# Antibody side chains at the surface of a PBP domain-containing protein

The target is a PBP domain-containing protein from Geomonas: MFHPKRFCITGTKILLLLCLIAWGQSSAHAAGFIVIANKSVIESTLTRAELQGIYLGEKVKWGNRKHIKIAVLEEERTLKEFLQVMLGKTPSQFDQHWVRMVTTGKASLPPAFPDSQQMIDFVAKTPNAIGFVAGGQTGDSVKTIAIK

The starting antibody Fv, with heavy (H:) and light (L:) chains each numbered sequentially: VH: DVQLQESGPSLVKPSQTLSLTCSVTGDSSDFQWWSWIRKFPGNRLEYMGFVYTAGFRYYNPSLKSRISITRDTSKNQYYLDLNSVTTEDTATYYCANDEFQYWGQGTLVTVSA VL: DIVLTQSPATLSVTPGNSVSLSCRASQSVSPFVHWYQQKSHESPRLLIKYIDARASGIPSRFSGSGSGTDFTLSINSVETEDFGMYFCQQNKRYIYTFGGGTKLEIK

Predicted starting complex, target first:
Amino acid sequence: MFHPKRFCITGTKILLLLCLIAWGQSSAHAAGFIVIANKSVIESTLTRAELQGIYLGEKVKWGNRKHIKIAVLEEERTLKEFLQVMLGKTPSQFDQHWVRMVTTGKASLPPAFPDSQQMIDFVAKTPNAIGFVAGGQTGDSVKTIAIK
Amino acid sequence: DVQLQESGPSLVKPSQTLSLTCSVTGDSSDFQWWSWIRKFPGNRLEYMGFVYTAGFRYYNPSLKSRISITRDTSKNQYYLDLNSVTTEDTATYYCANDEFQYWGQGTLVTVSA
Amino acid sequence: DIVLTQSPATLSVTPGNSVSLSCRASQSVSPFVHWYQQKSHESPRLLIKYIDARASGIPSRFSGSGSGTDFTLSINSVETEDFGMYFCQQNKRYIYTFGGGTKLEIK
Repeated sequence: MFHPKRFCITGTKILLLLCLIAWGQSSAHAAGFIVIANKSVIESTLTRAELQGIYLGEKVKWGNRKHIKIAVLEEERTLKEFLQVMLGKTPSQFDQHWVRMVTTGKASLPPAFPDSQQMIDFVAKTPNAIGFVAGGQTGDSVKTIAIK
Repeated sequence: DVQLQESGPSLVKPSQTLSLTCSVTGDSSDFQWWSWIRKFPGNRLEYMGFVYTAGFRYYNPSLKSRISITRDTSKNQYYLDLNSVTTEDTATYYCANDEFQYWGQGTLVTVSA
Repeated sequence: DIVLTQSPATLSVTPGNSVSLSCRASQSVSPFVHWYQQKSHESPRLLIKYIDARASGIPSRFSGSGSGTDFTLSINSVETEDFGMYFCQQNKRYIYTFGGGTKLEIK
């Protein structure tokens, strides 16, 4: 029997199944951004929980005990999507979190960059750095981190 | 605590390069980058750029073709070079740490023939 | 560039009175707004960071408020040592910008 993938029937049981598929697709797809790191970073893969811990300043070291250098892309569309998809946060919630970290003395504000090329330049030149860029080519100067 | 001090010439001729040094003393190990800021006559402040401890540099686009900010971490010194100066570059120049908690005392640089 | 417009340009006050200084941004910068004091022949001094957090050693008569594009520095019961220039600054964008300043002077 034929079941079209994109057909959504409004019945409760079918809606629940299609909602789970759509939710999983949104969560699993790199929706227009790529996570990158300096080639000195030993990790090639991170879980979503690990990435979240990194960007909230809760995980501060790589597996080789080197300090993580976080960088933030300030390109509005990509930043909003990264925060929503990976952290489940709005830009305002993310900013408030980092203001709390800074004003309580727990961390320094991560550097922010206006576009993907400046982010790539920073990450390529900064040992232990992690960042993200709008989708597209990242070149050979940085490594891509797979999120699982 | 941390102290910053700017040094360099007080008078520079037009078309020459303005070169300044920021010397940092005290425990600065918690700071990640160092900025240059200038104050024009009339009290206007302009952010010029920074150098990150690991070597990355950012410059205000209005200065990007003329400015270089460098460092020597072994001396704990940070340098500003501004090429091809004009009288419009006359200002008091400051260095500051990454969150602008510590500022140098400032050095007035006059550009005149 | 994000433009910060401070008003008034000059504010004359008798010591003991309270004042409010305005900073308006050309686009939303909340919460990345900071306030500095600069007295004659001195370097800028950080007063308030992130809209409303006093920097270390800053007296409680200084307070900050605001959101979105509109921010205020308040000085409750101005003292003679408070006269000088006051600047707002934003660091939401990597191109940091300063307001034009408000001169606080004795009436």

All structures and outcomes here are computed predictions, untested by experiment.

## CDR-H2 and the light-chain loops

The first mutant, H:F56L, is predicted to impair binding. In the starting design, H:Phe56 of CDR-H2 rests against target Phe113, Asp121 and Phe122; with leucine, no reliable pose emerges. Leucine is also hydrophobic, so the target's rings probably prefer a larger, flat aromatic partner. Phenylalanine stays.

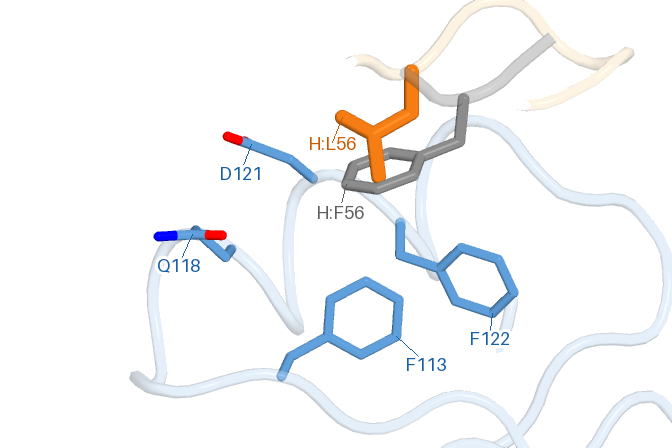
H:F56L, with the old side chain gray, the new one orange, and target Phe113, Gln118, Asp121 and Phe122 blue. Here and below, any dashes link polar atoms that lie close in one sampled model; only those that persist from model to model count as bonds in the text.

Combining L:S30R with L:Y94S leaves predicted binding about the same. L:Arg30, like the serine, only grazes target Asp95, forming no salt bridge despite its opposite charge. L:Ser94 gives up the tyrosine's packing against target Pro114 and just brushes Ala112. Neither mutation is kept.

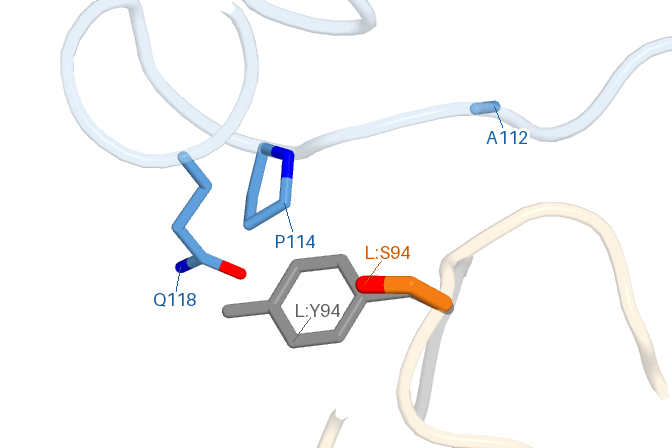
L:Y94S beside target Ala112, Pro114 and Gln118.

## CDR-H3

H:F100L is predicted to improve binding and becomes the best design so far. Neither side chain makes steady contact with the target, but H:Gln32 now lies against target Ser108. Leucine may act indirectly, by letting neighboring loops settle differently.

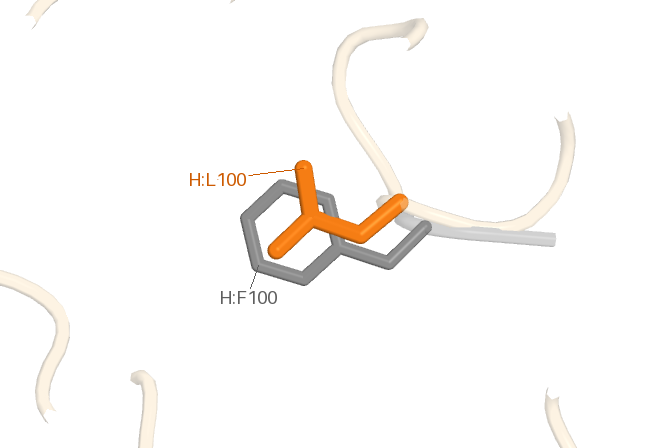
H:F100L, with no target residue near enough to draw.

## CDR-H2 and CDR-L3 around target Phe113

Together, H:A54T and H:F56D are predicted to impair binding severely. H:Ala54 had touched target Thr126, and H:Phe56 the Phe113–Phe122 patch, but the mutant cannot be placed with confidence and is dropped. A carboxylate plausibly fits poorly beside nonpolar rings and target Asp121, although the threonine may contribute.

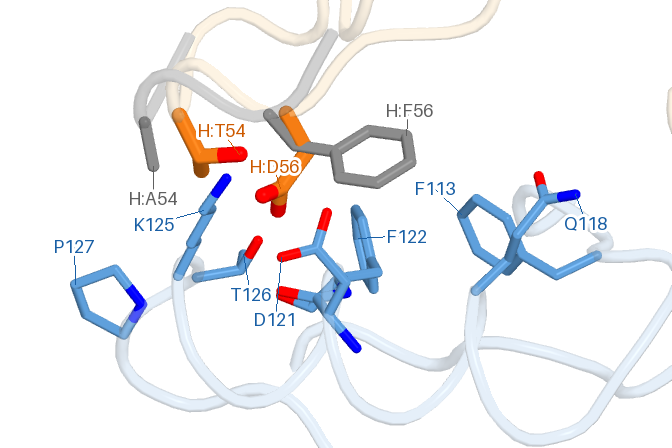
H:A54T and H:F56D laid onto the earlier pose, near target Phe113, Asp121, Phe122 and Thr126.

The mutant carrying H:F56Y and L:K92F is predicted to impair binding and is set aside. H:Tyr56 preserves the ring's packing and adds a hydrogen bond to target Gln118. However, L:Lys92's salt bridge to target Asp95 gives way to a phenylalanine that merely skims Glu74. Elsewhere, L:Ala53 meets target Thr103 and H:Gln32 leaves Ser108. The lost charge pair is a reasonable suspect, but neither mutation is isolated.

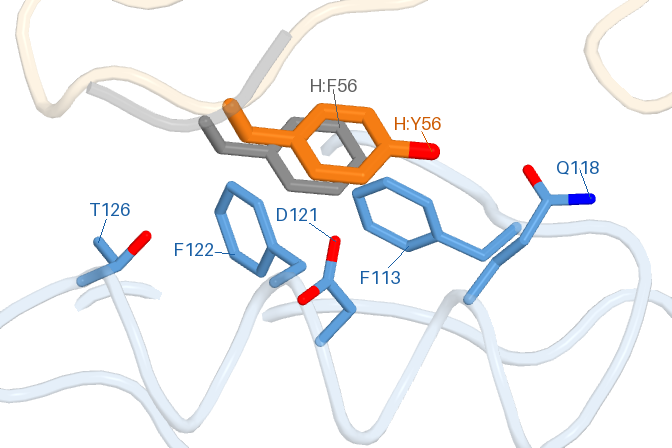
H:F56Y among target Phe113, Gln118, Asp121 and Phe122.

L:Y94W makes little difference to predicted binding and is not adopted. L:Tyr94 had lain along target Ala112, Phe113 and Pro114 and hydrogen-bonded to Gln118. Tryptophan instead hydrogen-bonds to the Ala112 backbone, while H:Gln32 loses its contact with target Ser108. The tyrosine's contacts therefore appear replaceable.

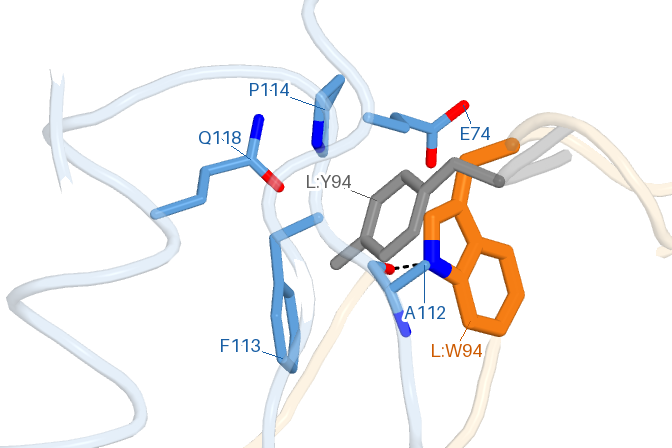
L:Y94W near target Ala112, Phe113, Pro114 and Gln118.

Pairing H:A54P with H:G55E is predicted to improve binding, so both join H:F100L in the best design so far. Proline gives up alanine's contact with target Thr126, and glutamate, replacing a glycine with no steady contact, only just reaches Lys125. Their neighbors gain more: H:Phe56 now also packs against target Lys125, and H:Tyr58 hydrogen-bonds to Gln118. Adding proline and removing glycine both restrict a backbone, which may position these rings better.

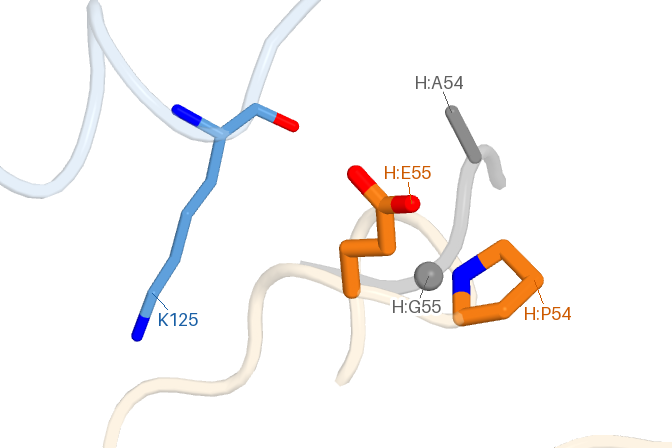
H:A54P and H:G55E near target Lys125, with the old binder laid onto the new pose.

## The aromatic side chains of CDR-H2 and CDR-L1

H:F56D with H:Y58F is predicted to impair binding greatly and is discarded. No trustworthy pose remains. Aspartate removes the ring that met target Phe113, Asp121, Phe122 and Lys125, while H:Phe58 lacks the hydroxyl suited to bonding with Gln118. Either loss could matter.

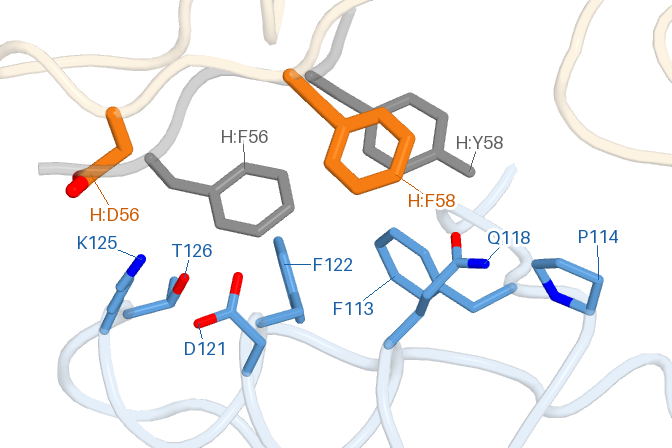
H:F56D and H:Y58F laid onto the earlier pose, facing target Phe113, Gln118, Asp121 and Phe122.

In CDR-L1, L:P31I plus L:F32S is predicted to impair binding sharply, and neither is retained. L:Pro31 had sat against target Asp95 and Val99, and L:Phe32 against Asp95 and Leu109; the mutant's placement is uncertain. Serine probably cannot cover the leucine as a ring does, and losing proline may reshape the loop.

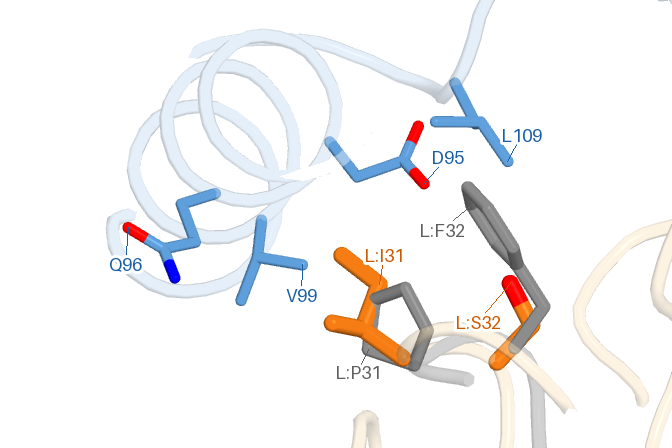
L:P31I and L:F32S beside target Asp95, Gln96, Val99 and Leu109.

For H:Y52F with H:F56A, the prediction is a large loss of binding, so the design stays as it was. Both original rings leaned on target Phe122, and the mutant has no dependable pose. Alanine would leave much of that patch uncovered, though the missing hydroxyl at H:52 may also count.

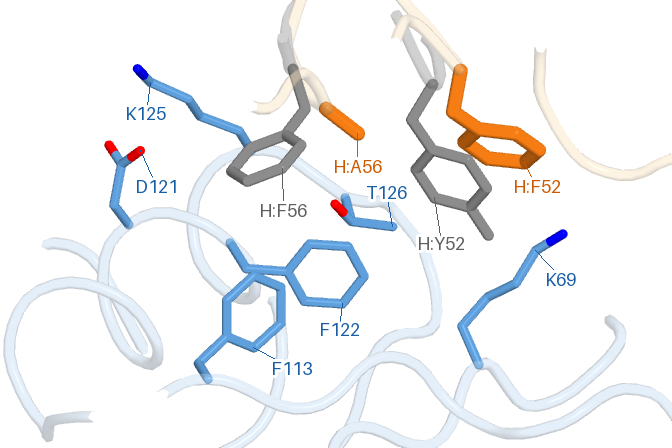
H:Y52F and H:F56A laid onto the earlier pose, near target Lys69, Phe113 and Phe122.

## CDR-L3 near target Glu74

L:R93K and L:Y94W together are predicted to improve binding, and both enter the best design so far. Their own contacts do not explain this. L:Arg93 had brushed target Glu74 and Pro114, and L:Tyr94 had packed along Pro111, Ala112 and Phe113, whereas their replacements only graze Glu74. The benefit may lie elsewhere: H:Tyr58 gains packing against target Phe113, and L:Lys92 forms its salt bridge with Asp95, absent from the preceding best design. L:Y94W alone was neutral, but in a different background, so L:R93K cannot take sole credit.

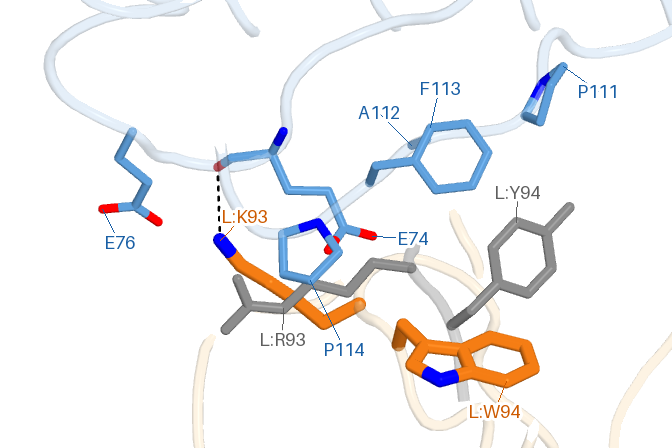
L:R93K and L:Y94W near target Glu74, Pro111, Ala112, Phe113 and Pro114.

## CDR-H2 against the helix bearing target Phe122

H:F56T combined with L:V33L is predicted to impair binding strongly and is rejected. H:Thr56 still touches target Phe122 and hydrogen-bonds to Thr126 and the Lys125 backbone, but loses the ring's packing against Phe113, Asp121 and Lys125. H:Tyr58 stops packing against target Gln118, while L:Lys93 settles against Glu74. Neither residue at L:33 contacts the target steadily. The new hydrogen bonds seem a poor exchange for aromatic packing, although L:Leu33 could act indirectly.

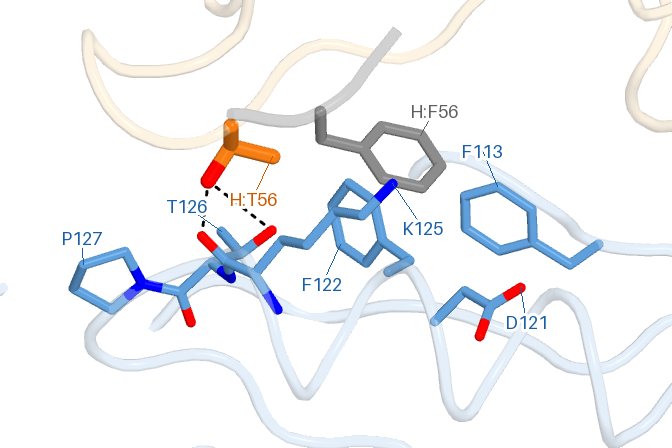
H:F56T beside target Phe113, Phe122, Lys125 and Thr126.

Predicted binding falls steeply with H:F56T and H:Y58A, and neither is kept. The mutant has no convincing pose, perhaps because it removes both rings from target Phe113, along with H:Tyr58's hydrogen bond to Gln118.

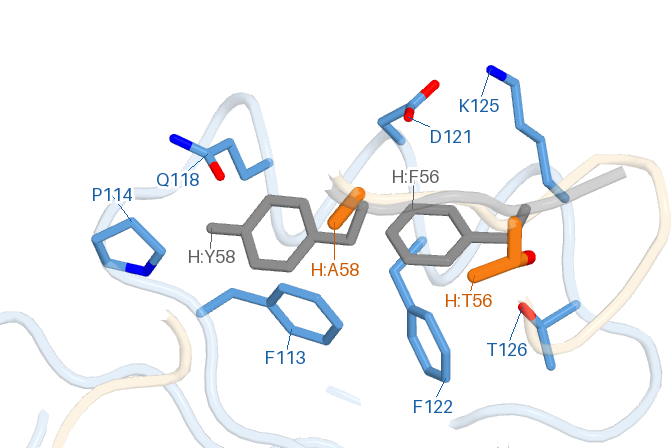
H:F56T and H:Y58A laid onto the earlier pose, near target Phe113, Gln118 and Phe122.

H:F56T alongside H:Q101D is predicted to impair binding severely and is dropped. H:Gln101 had no steady target contact, and the mutant cannot be placed reliably. Losing the H:Phe56 packing is the simplest explanation, though the added CDR-H3 charge is not tested alone.

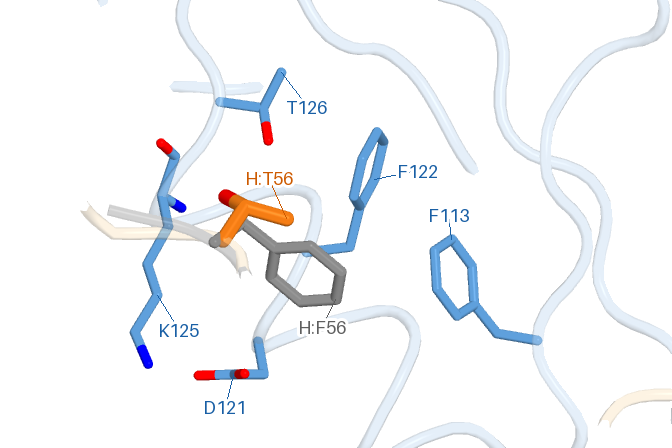
H:F56T laid onto the earlier pose, facing target Phe113, Asp121 and Phe122.

H:Y52F with H:Y58T is predicted to impair binding and is not carried forward. H:Phe52 stays against target Phe122 but trades Thr126 for Pro111. H:Thr58 makes no lasting contact, where tyrosine engaged target Phe113 and Gln118. Threonine is probably too short, but the mutations' effects cannot be separated.

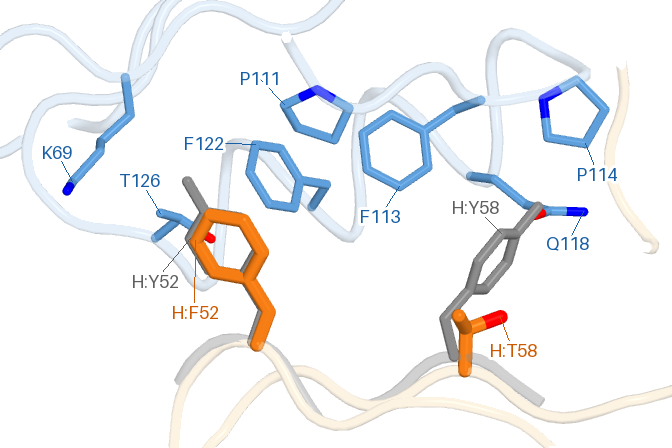
H:Y52F and H:Y58T among target Pro111, Phe113, Gln118, Phe122 and Thr126.

## The whole interface

The best design overall carries H:A54P, H:G55E, H:F100L, L:R93K and L:Y94W. It is predicted to bind far better than the start, with a confidently modelled interface.

Its sequence is: VH: DVQLQESGPSLVKPSQTLSLTCSVTGDSSDFQWWSWIRKFPGNRLEYMGFVYTPEFRYYNPSLKSRISITRDTSKNQYYLDLNSVTTEDTATYYCANDELQYWGQGTLVTVSA VL: DIVLTQSPATLSVTPGNSVSLSCRASQSVSPFVHWYQQKSHESPRLLIKYIDARASGIPSRFSGSGSGTDFTLSINSVETEDFGMYFCQQNKKWIYTFGGGTKLEIK

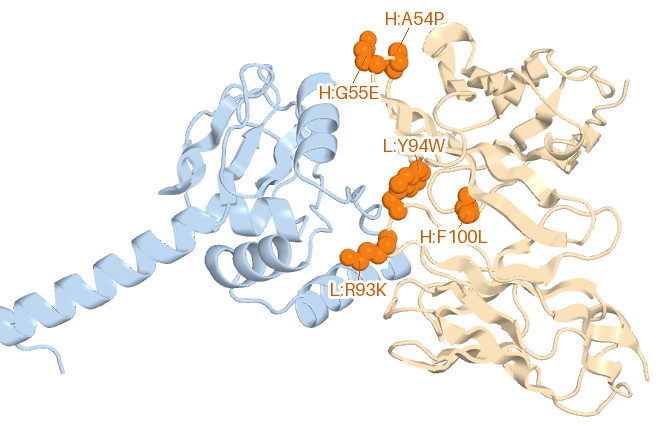
The final complex, with the target pale blue, the binder pale orange and side chains that differ from the start as orange spheres.

The predictions favor aromatic side chains over the target's Phe113–Phe122 patch: phenylalanine at H:56, flanked by H:Tyr52 and by H:Tyr58, which also hydrogen-bonds to target Gln118. On the light chain, they favor keeping L:Pro31 and L:Phe32 over target Asp95, Val99 and Leu109, with positive L:Lys92 pairing with Asp95.

Other contacts appear in the model but were never varied. L:Tyr50 covers target Val99, Val102 and Thr103, H:Trp33 meets Pro111, and the polar H:Gln32 and H:Glu99 hydrogen-bond to the Leu109 backbone.

The predictions argue against aliphatic, small or acidic residues at H:56, and against combinations that remove the rings at H:58 or L:32 or the charge at L:92. They favor preserving this core while adjusting loop positions at its edges, where the gains seem to come through neighboring residues' contacts.